Researcher: A loop tyrosine, surrounded by several binder side chains, marks this site on a bacterial M23 family metallopeptidase. The binder is a nanobody, numbered sequentially rather than by an antibody scheme.

Target: MIRICFSTKILRHILLLAMGLIFLNNKNIYTKTDESIIKVQEIDRMFEKNPKYIARGFNYPVGKPKGKYYYIAQKFGTINKNYGNLYHLGEDWNGIGGGNTDYGDTVYSIGRGLVVFADDCGKGWGNVIRIIHKIKKKSKYWYVESLYAHLKDIKVKKGEFVKRGEKIGTIGNANGLYYAHLHMEVRFKILMPLVGGYSKVLKGYLSPLKFINANRHTKWKKR

Starting binder: QVQLQESGGGLVQAGDSLRLSCAASGRTSRIGAMGWFRQAPGKEREFVAASAKKLYYADSVKGRFTISRNNAKNTVYLQMNSLKPEDTAVYYCVAVVEVDDDDDDDDIQLSYWGQGTQVTVSS

Modelled complex:
């Protein structure tokens, strides 16, 4: 249940200490943690069998579809003094009413994709959903991953395909550790470990807002 | 593409009232909500009040502060009554926009912020 999340915290710890000091122990830590996430080869096969879920456009994860009444409280790449001056790897989406007023608000998938992880990752993370999006651009396919954290409820399962704007969960507060908000990451290197949402290194990550804004090819309208 | 101009700050005594104003200009047709945050010295910026689908207030200001909005002037007001020294801060106006269905601009901002107006409440 939580072994992927434990491994992710250990990977973050190892990455923080891995400037040559702890490699002797990292093999044993990593090998016990990956059974809850769908593997790359399976992802390829699942999209080959389900090409209708290739993404053709993206919308916002909250305030459907226009980001209505939401703002970004902590932007991608912002340095956080409380976490050793590390860069924020995602964006924190808050409802304008402050505090916990957005607790339980619906979270939507930003696009068509495959749910590769949907489980509780423990304190700090809370419930997490990870979705792989396959995108066709200029006759070439590539993958991007969206991650949705601090959720109250998870409404999807690993192995499900989702549509753009499908309800996937609700905003939480990581069991009261934070005021309610959505932490969201977009990763162009898929299936990277969880590293606590902050790092000295931004490689493999994108600004979620900029990614969504740049890739709105199909208008989304809910009737 | 939205500019916000705050006014109405100043120095007052505890128990006094002040009224802050924030006028929006530029591409105002997409503004869905307006509100106020504040930042006291050495503290993080905190929510004060917002006018959106409904009115929101921080617990620390409920009953003392009233937010109102004139949509024709694209202006939001904050009536601050029974001011306390703890209310001393720079007050920032925020405008939260709705994204157009047709807009694919990767530079879209979801919120715009004023430069702030100082409110000082002496004891």
């Amino acid at each position: 249940m939580i072994r992927i999340c434990f491994s992710t915290k250990i990977l973050r710890h190892i990455l923080l200490l891995a400037m040559g000091l702890i490699f002797l122990n990292n093999k044993n830590i990593y090998t016990k943690t990956d059974e809850s996430i769908i593997k790359v080869q399976e992802i390829d096969r699942m999209f080959e069998k389900n090409p209708k879920y290739i993404a053709r456009g993206f919308n916002y994860p909250v305030g459907k579809p226009k980001g209505k009444y939401y703002y970004i409280a902590q932007k991608f790449g912002t340095i956080n003094k409380n976490y050793g001056n590390l860069y924020h790897l995602g964006e924190d989406w808050n409802g304008i009413g402050g505090g916990n007023t957005d607790y339980g608000d619906t979270v939507y998938s930003i696009g068509r994709g495959l749910v590769v992880f949907a489980d509780d990752c423990g304190k700090g993370w809370g419930n997490v959903i990870r979705i792989i999006h396959k995108i066709k651009k200029k006759s070439k396919y590539w993958y991007v991953e969206s991650l949705y954290a601090h959720l109250k409820d998870i409404k999807v399962k690993k192995g499900e395909f989702v549509k753009r704007g499908e309800k996937i969960g609700t905003i939480g507060n990581a069991n009261g550790l934070y005021y309610a908000h959505l932490h969201m990451e977009v990763r162009f290197k898929i299936l990277m470990p969880l590293v606590g949402g902050y790092s000295k290194v931004l490689k493999g990550y994108l600004s979620p807002l900029k990614f969504i804004n740049a890739n709105r090819h199909t208008k989304w309208k809910k009737r | 593409q939205v500019q916000l101009q705050e006014s109405g700050g100043g120095l007052v005594q505890a128990g006094d009232s002040l009224r802050l104003s924030c006028a929006a200009s530029g591409r105002t047709s997409r503004i869905g909500a307006m509100g106020w945050f504040r930042q006291a010295p050495g503290k993080e910026r905190e929510f004060v009040a917002a006018s959106a689908k409904k009115l929101y207030y921080a617990d620390s200001v409920k009953g003392r502060f009233t937010i109102s909005r004139n949509n024709a002037k694209n202006t939001v007001y904050l009536q601050m009554n029974s001011l306390k020294p703890e209310d001393t801060a720079v007050y920032y106006c925020v405008a939260v926009v709705e994204v157009d269905d047709d807009d694919d601009d990767d530079d879209i901002q979801l919120s715009y912020w004023g430069q702030g107006t100082q409110v000082t409440v002496s004891s």

Modeller: That tyrosine is the target's Tyr69. Every structure and binding effect here comes from computation, not experiment.

Researcher: Does p.Val96Leu leave binding unchanged?

Modeller: No, predicted binding drops sharply. The binder's Val96, in CDR3, rests against target Tyr69 and Ile96. Leucine adds just one carbon, yet the variant has no reliable placement, so contacts can't explain the loss. The starting design remains the parent, our running best.

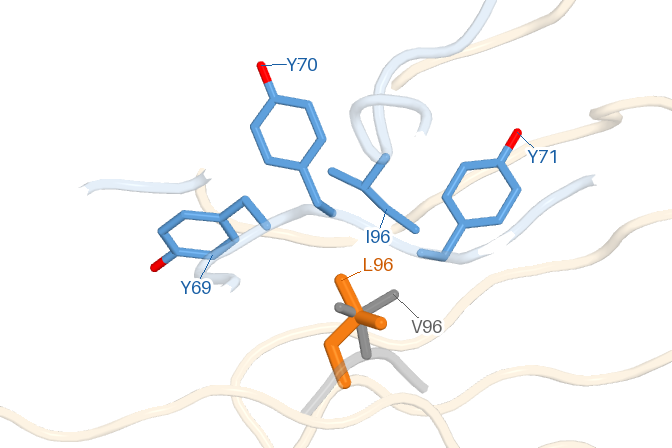
The p.Val96Leu swap near target Tyr69 and Ile96, with the old side chain gray, the new orange and target residues blue. Only one of the repeated predictions is pictured each time, with dashes for its possible hydrogen bonds; the discussion ignores those that don't recur across predictions.

Researcher: What's the verdict on p.Leu110Ile?

Modeller: Unfavourable, with much weaker predicted binding. CDR3's Leu110 nestles among target Tyr60, Ile72, Trp93 and Leu209. The variant's pose is uncertain, but isoleucine branches nearer the backbone and may fit this hydrophobic patch poorly. Leucine stays.

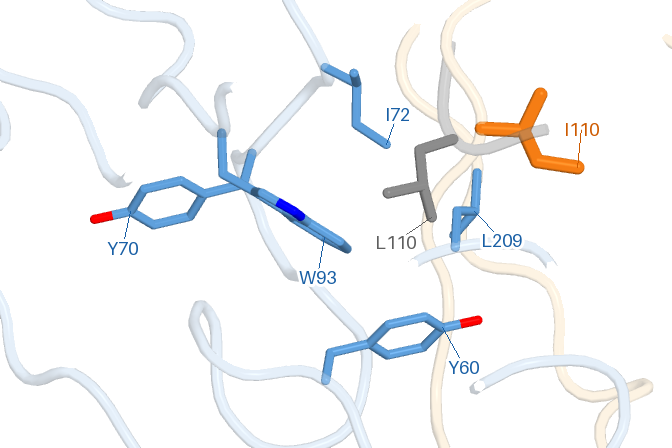
The p.Leu110Ile swap, laid onto the parent's pose, near target Tyr60, Trp93 and Leu209.

Researcher: Say whether combining p.Tyr56Gln, p.Asp101Glu and p.Asp103Glu raises binding.

Modeller: It doesn't; it lowers predicted binding greatly. In the parent, CDR2's Tyr56 covers target Gly97 and Thr101, while CDR3's Asp101 meets target Lys66 and Asp103 grazes target Arg216. The variant loses a ring, lengthens two acids and finds no dependable pose, leaving the cause unclear. None carries forward.

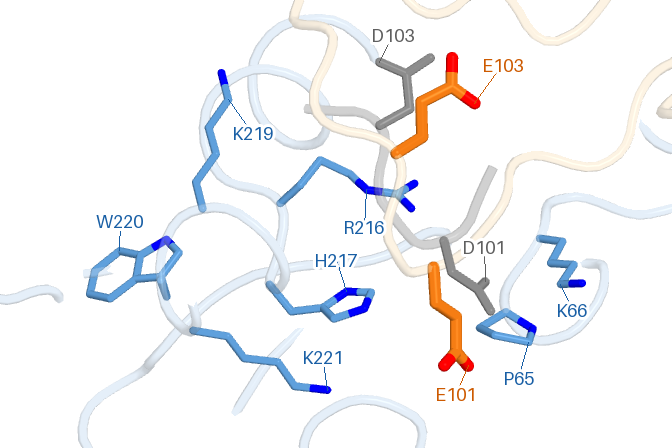
The p.Asp101Glu and p.Asp103Glu swaps near target Lys66, Arg216 and His217.

Researcher: Say whether p.Glu98Asp with p.Asp104Tyr hurts or helps.

Modeller: It helps, in the prediction. The shorter Asp98 still touches target Lys68 but loses the salt bridge. Asp104 only skims target Asn213, Ala214 and Arg216, whereas Tyr104 lies against His217. Binder Asp100 and Asp103 also gain backbone hydrogen bonds to Arg216. CDR3 may be better seated, though neither swap is isolated. Both join the parent.

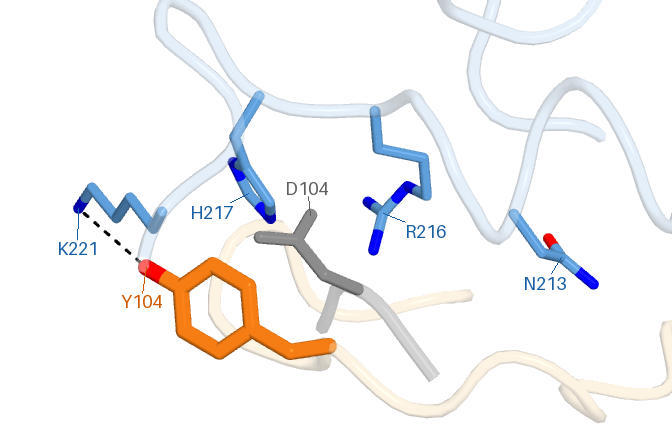
The p.Asp104Tyr swap near target Asn213, Arg216 and His217.

Researcher: Is p.Tyr56Ser with p.Asp103His bad news for binding?

Modeller: Yes, very bad news computationally. Little Ser56 keeps target Gly97 but no longer reaches Thr101. His103 has no lasting contact, and the backbone bonds from binder positions 100 and 103 to target Arg216 vanish. Either loss could matter, and the parent stands.

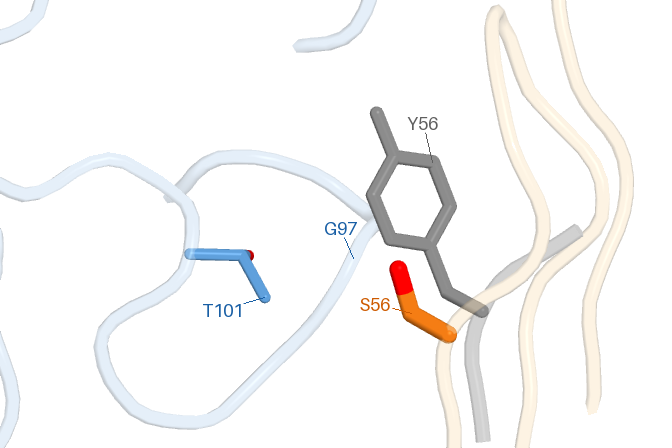
The p.Tyr56Ser swap beside target Gly97 and Thr101.

Researcher: Does p.Asp106Pro leave binding unchanged?

Modeller: No, predicted binding goes up. Asp106 leans on Ala214 in a target helix, while proline only brushes that residue and Asn213, so contacts don't explain the gain. Proline restricts the backbone and may steady the long CDR3. It enters the parent.

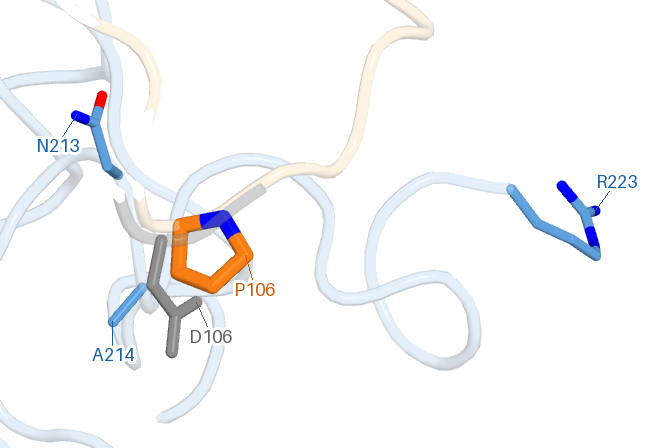
The p.Asp106Pro swap near target Asn213 and Ala214.

Researcher: What's the verdict on p.Gly32Asn with p.Tyr56Gln?

Modeller: Unfavourable, with weaker modelled binding. CDR1's Gly32 hardly meets target Tyr69, whereas asparagine contacts both it and Lys68. Gln56 still reaches target Gly97 and Thr101. The contacts offer no explanation, though glutamine may be a poor substitute for a flat ring. Both are dropped.

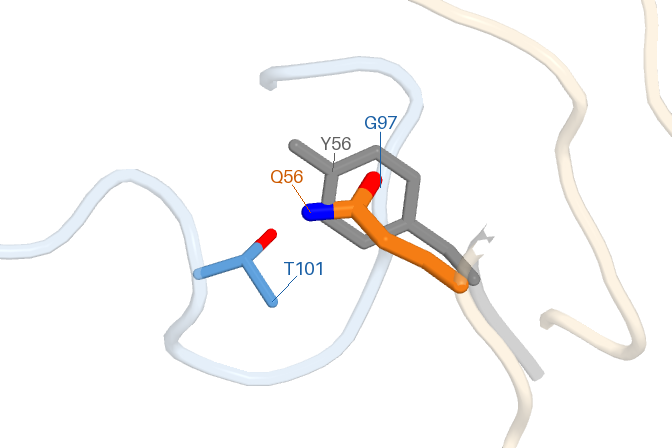
The p.Tyr56Gln swap beside target Gly97 and Thr101.

Researcher: Say whether combining p.Lys53Asp, p.Val94Ile and p.Val96Leu raises binding.

Modeller: It does, as modelled. Ile94, at the base of CDR3, presses against target Tyr71 and Ile96, where valine only grazes the latter. Leu96 keeps valine's partners and adds target Tyr70. CDR2's Asp53 touches target Tyr69 as lysine does, and binder Asp98 gains a salt bridge to target Lys68.

Fuller hydrophobic packing and less positive charge facing a lysine-rich target could both contribute. Since Leu96 fares badly alone in the starting design, its effect seems to depend on its surroundings. All three enter the parent.

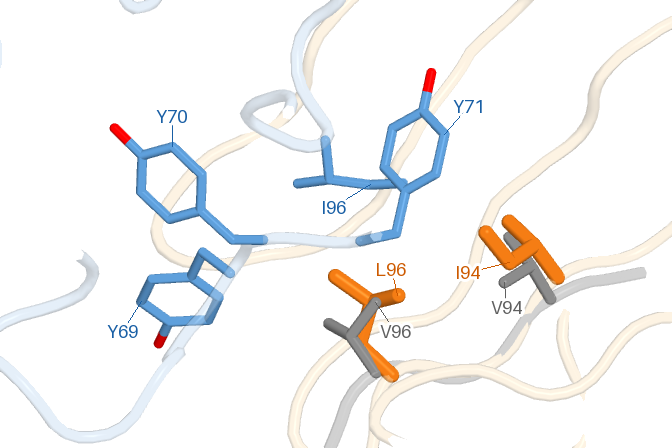
The p.Val96Leu and p.Val94Ile swaps near target Tyr69, Tyr70, Tyr71 and Ile96.

Researcher: Say whether combining p.Tyr56Glu, p.Asp98Glu and p.Asp105Thr hurts or helps.

Modeller: It hurts predicted binding badly. Glu56 retains just a glancing contact with target Gly97. Glu98 trades the salt bridge with target Lys68 for contact with Lys66 and a hydrogen bond to Tyr69. Position 105 stays peripheral, shifting from target Asn213 to Arg216. Binder Asp101 also loses salt bridges to target Lys66 and Arg216, and the new contacts apparently can't compensate. The parent holds.

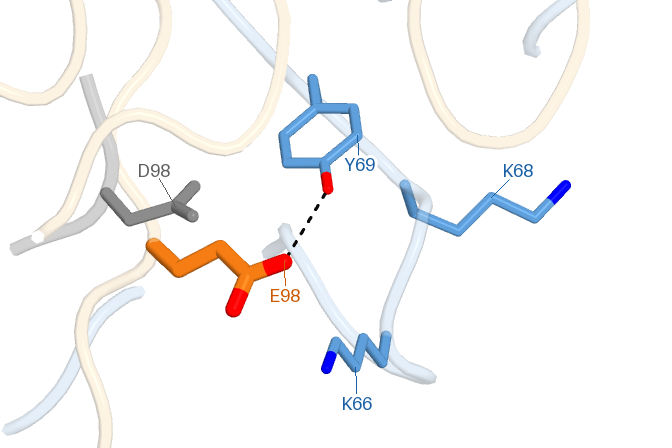
The p.Asp98Glu swap near target Lys66, Lys68 and Tyr69.

Researcher: Is p.Ala52Leu with p.Val99Leu bad news?

Modeller: Yes, the predicted loss is large. In CDR2, Leu52 keeps alanine's contact with target Tyr69 and adds Ile96, while Leu99 meets target Tyr60 as valine does. However, target Arg216 loses its backbone bond with binder Asp100 and its salt bridge with Asp101. The added bulk may nudge CDR3 out of place. Neither is kept.

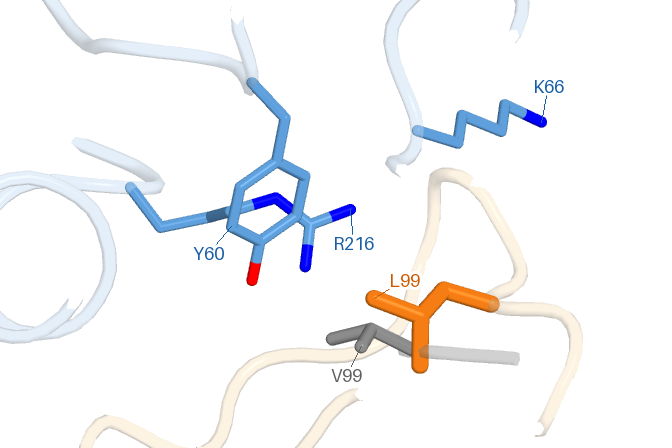
The p.Val99Leu swap near target Tyr60, Lys66 and Arg216.

Researcher: Do p.Ala33Tyr, p.Asp53Glu and p.Tyr104Leu together leave binding unchanged?

Modeller: No, computed binding falls steeply. CDR1's Tyr33 adds a hydrogen bond to alanine's contact with target Tyr69 and reaches Lys68, but Glu53 nearly loses Tyr69. Leu104 only skims target Asn213, giving up tyrosine's contact with His217 and hydrogen bond to its backbone. Binder Ala52, Asp98 and Val99 lose interactions too. Crowding around Tyr69 or releasing His217 could be responsible. The parent is unchanged.

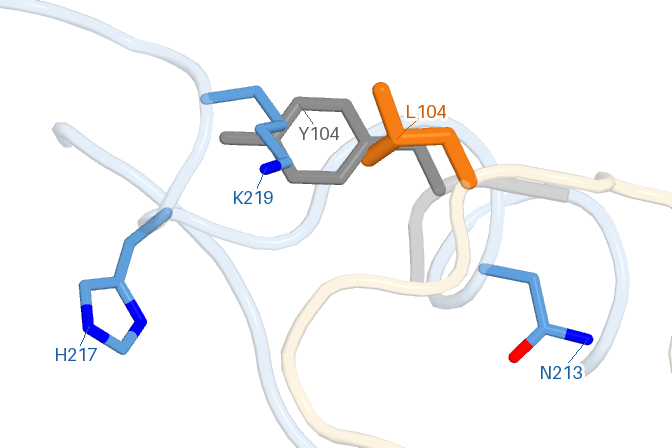
The p.Tyr104Leu swap near target Asn213 and His217.

Researcher: What's the verdict on p.Asp102Ser, p.Asp105Ser and p.Asp107Ser together?

Modeller: Strongly unfavourable in the prediction. These CDR3 aspartates only brush target His217, Asn213 and Lys210 respectively, and the serines make equally faint contacts. Yet the pose shifts. New backbone bonds form with target Arg216 and Lys66, but binder Leu96 leaves target Tyr70, Val99 leaves Tyr60, and Asp98 loses its salt bridge. The acids may attract this basic surface from a distance or shape the loop. They stay.

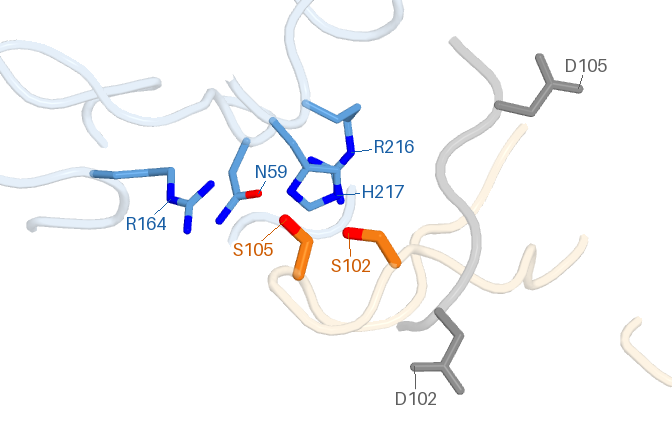
The p.Asp105Ser and p.Asp102Ser swaps near target Arg216 and His217, with the old binder laid onto the new pose.

Researcher: Say whether combining p.Tyr56Asn, p.Tyr104Gln and p.Pro106Val raises binding.

Modeller: It doesn't; predicted binding is far lower. The swaps remove the rings facing target Gly97 and His217, plus the proline beside Ala214. Lost packing and a looser CDR3 are plausible causes, but without a trustworthy pose the new contacts are unknown. The parent stays.

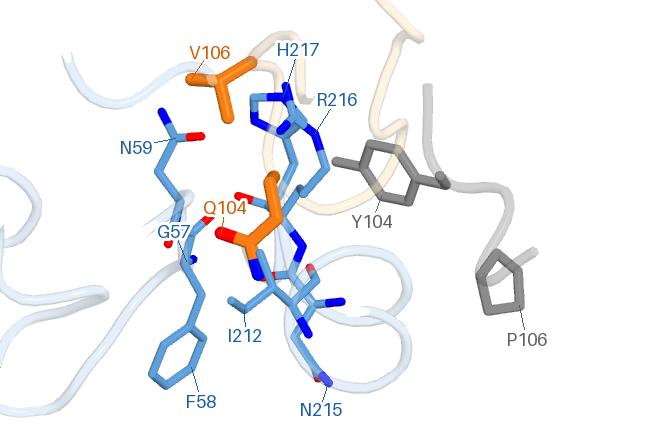
The p.Tyr104Gln and p.Pro106Val swaps, laid onto the parent's pose, near target Asn215, Arg216 and His217.

Researcher: Say whether combining p.Leu96Arg, p.Ile108Ser and p.Leu110Phe hurts or helps.

Modeller: It hurts modelled binding severely. Arg96 replaces leucine's hydrophobic packing with hydrogen bonds to the backbone of target Lys66, Gly67 and Tyr70. Ser108 preserves isoleucine's backbone bond to target Asn213, and Phe110 keeps target Trp93 and Leu209 while adding Tyr60. Binder Asp98 loses its salt bridge. A positive charge among target lysines may be costly, though arginine isn't isolated. None is kept.

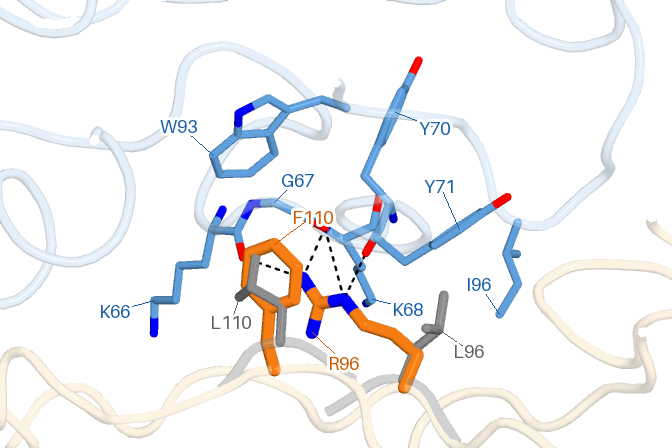
The p.Leu96Arg and p.Leu110Phe swaps near target Lys66, Tyr70 and Trp93.

Researcher: Is p.Tyr56Arg bad news?

Modeller: Yes, predicted binding weakens. Arginine only grazes target Ile96 and Gly97 and loses Thr101, although the binder's framework Phe47 gains contact with Ile96. This lone swap suggests that tyrosine's flat ring suits the glycine-rich loop, consistent with every other replacement there. Tyr56 stays.

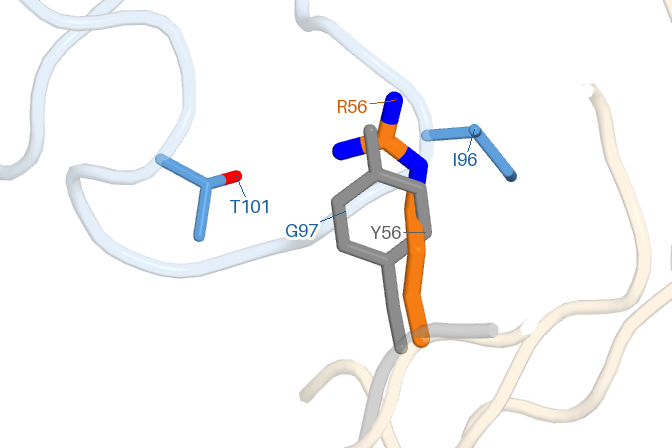
The p.Tyr56Arg swap near target Ile96, Gly97 and Thr101.

Researcher: Which design is best overall?

Modeller: The parent carrying p.Lys53Asp, p.Val94Ile, p.Val96Leu, p.Glu98Asp, p.Asp104Tyr and p.Asp106Pro. Its interface is confidently modelled, and its predicted binding is far better than the starting design's.

Final binder: QVQLQESGGGLVQAGDSLRLSCAASGRTSRIGAMGWFRQAPGKEREFVAASADKLYYADSVKGRFTISRNNAKNTVYLQMNSLKPEDTAVYYCIALVDVDDDDYDPDIQLSYWGQGTQVTVSS

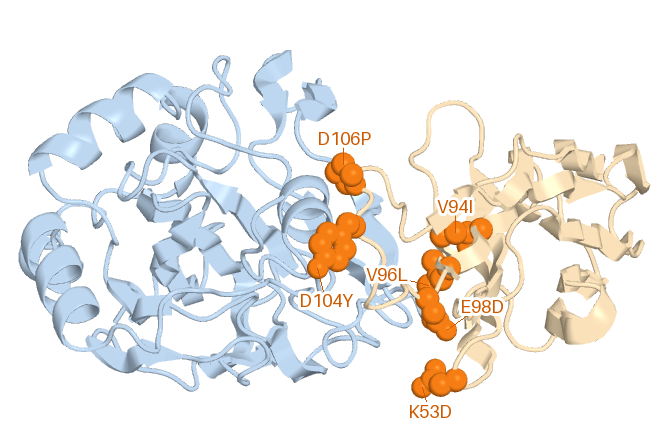
The whole final complex, target pale blue and binder pale orange, with side chains that differ from the start as orange spheres.

Researcher: What does this target want from a binder?

Modeller: The predictions favour close hydrophobic packing over target Tyr69, Tyr70, Tyr71 and Ile96, from binder Ile94 and Leu96 together, supported by framework Phe37 and Trp113 and small alanines at 33 and 52. They favour binder Leu110 against target Trp93 and Leu209, and tyrosines at 56 and 104 against target Gly97 and His217.

CDR3 does best with Pro106 and plenty of acids, with Asp98 pairing with target Lys68, and Asp101 with Lys66 and Arg216. The predictions discourage replacing Tyr56 or putting isoleucine at 110. Less certainly, since those swaps come in groups, they discourage bulk at 33, 52 or 99, arginine at 96, and stripping CDR3 of its negative charge.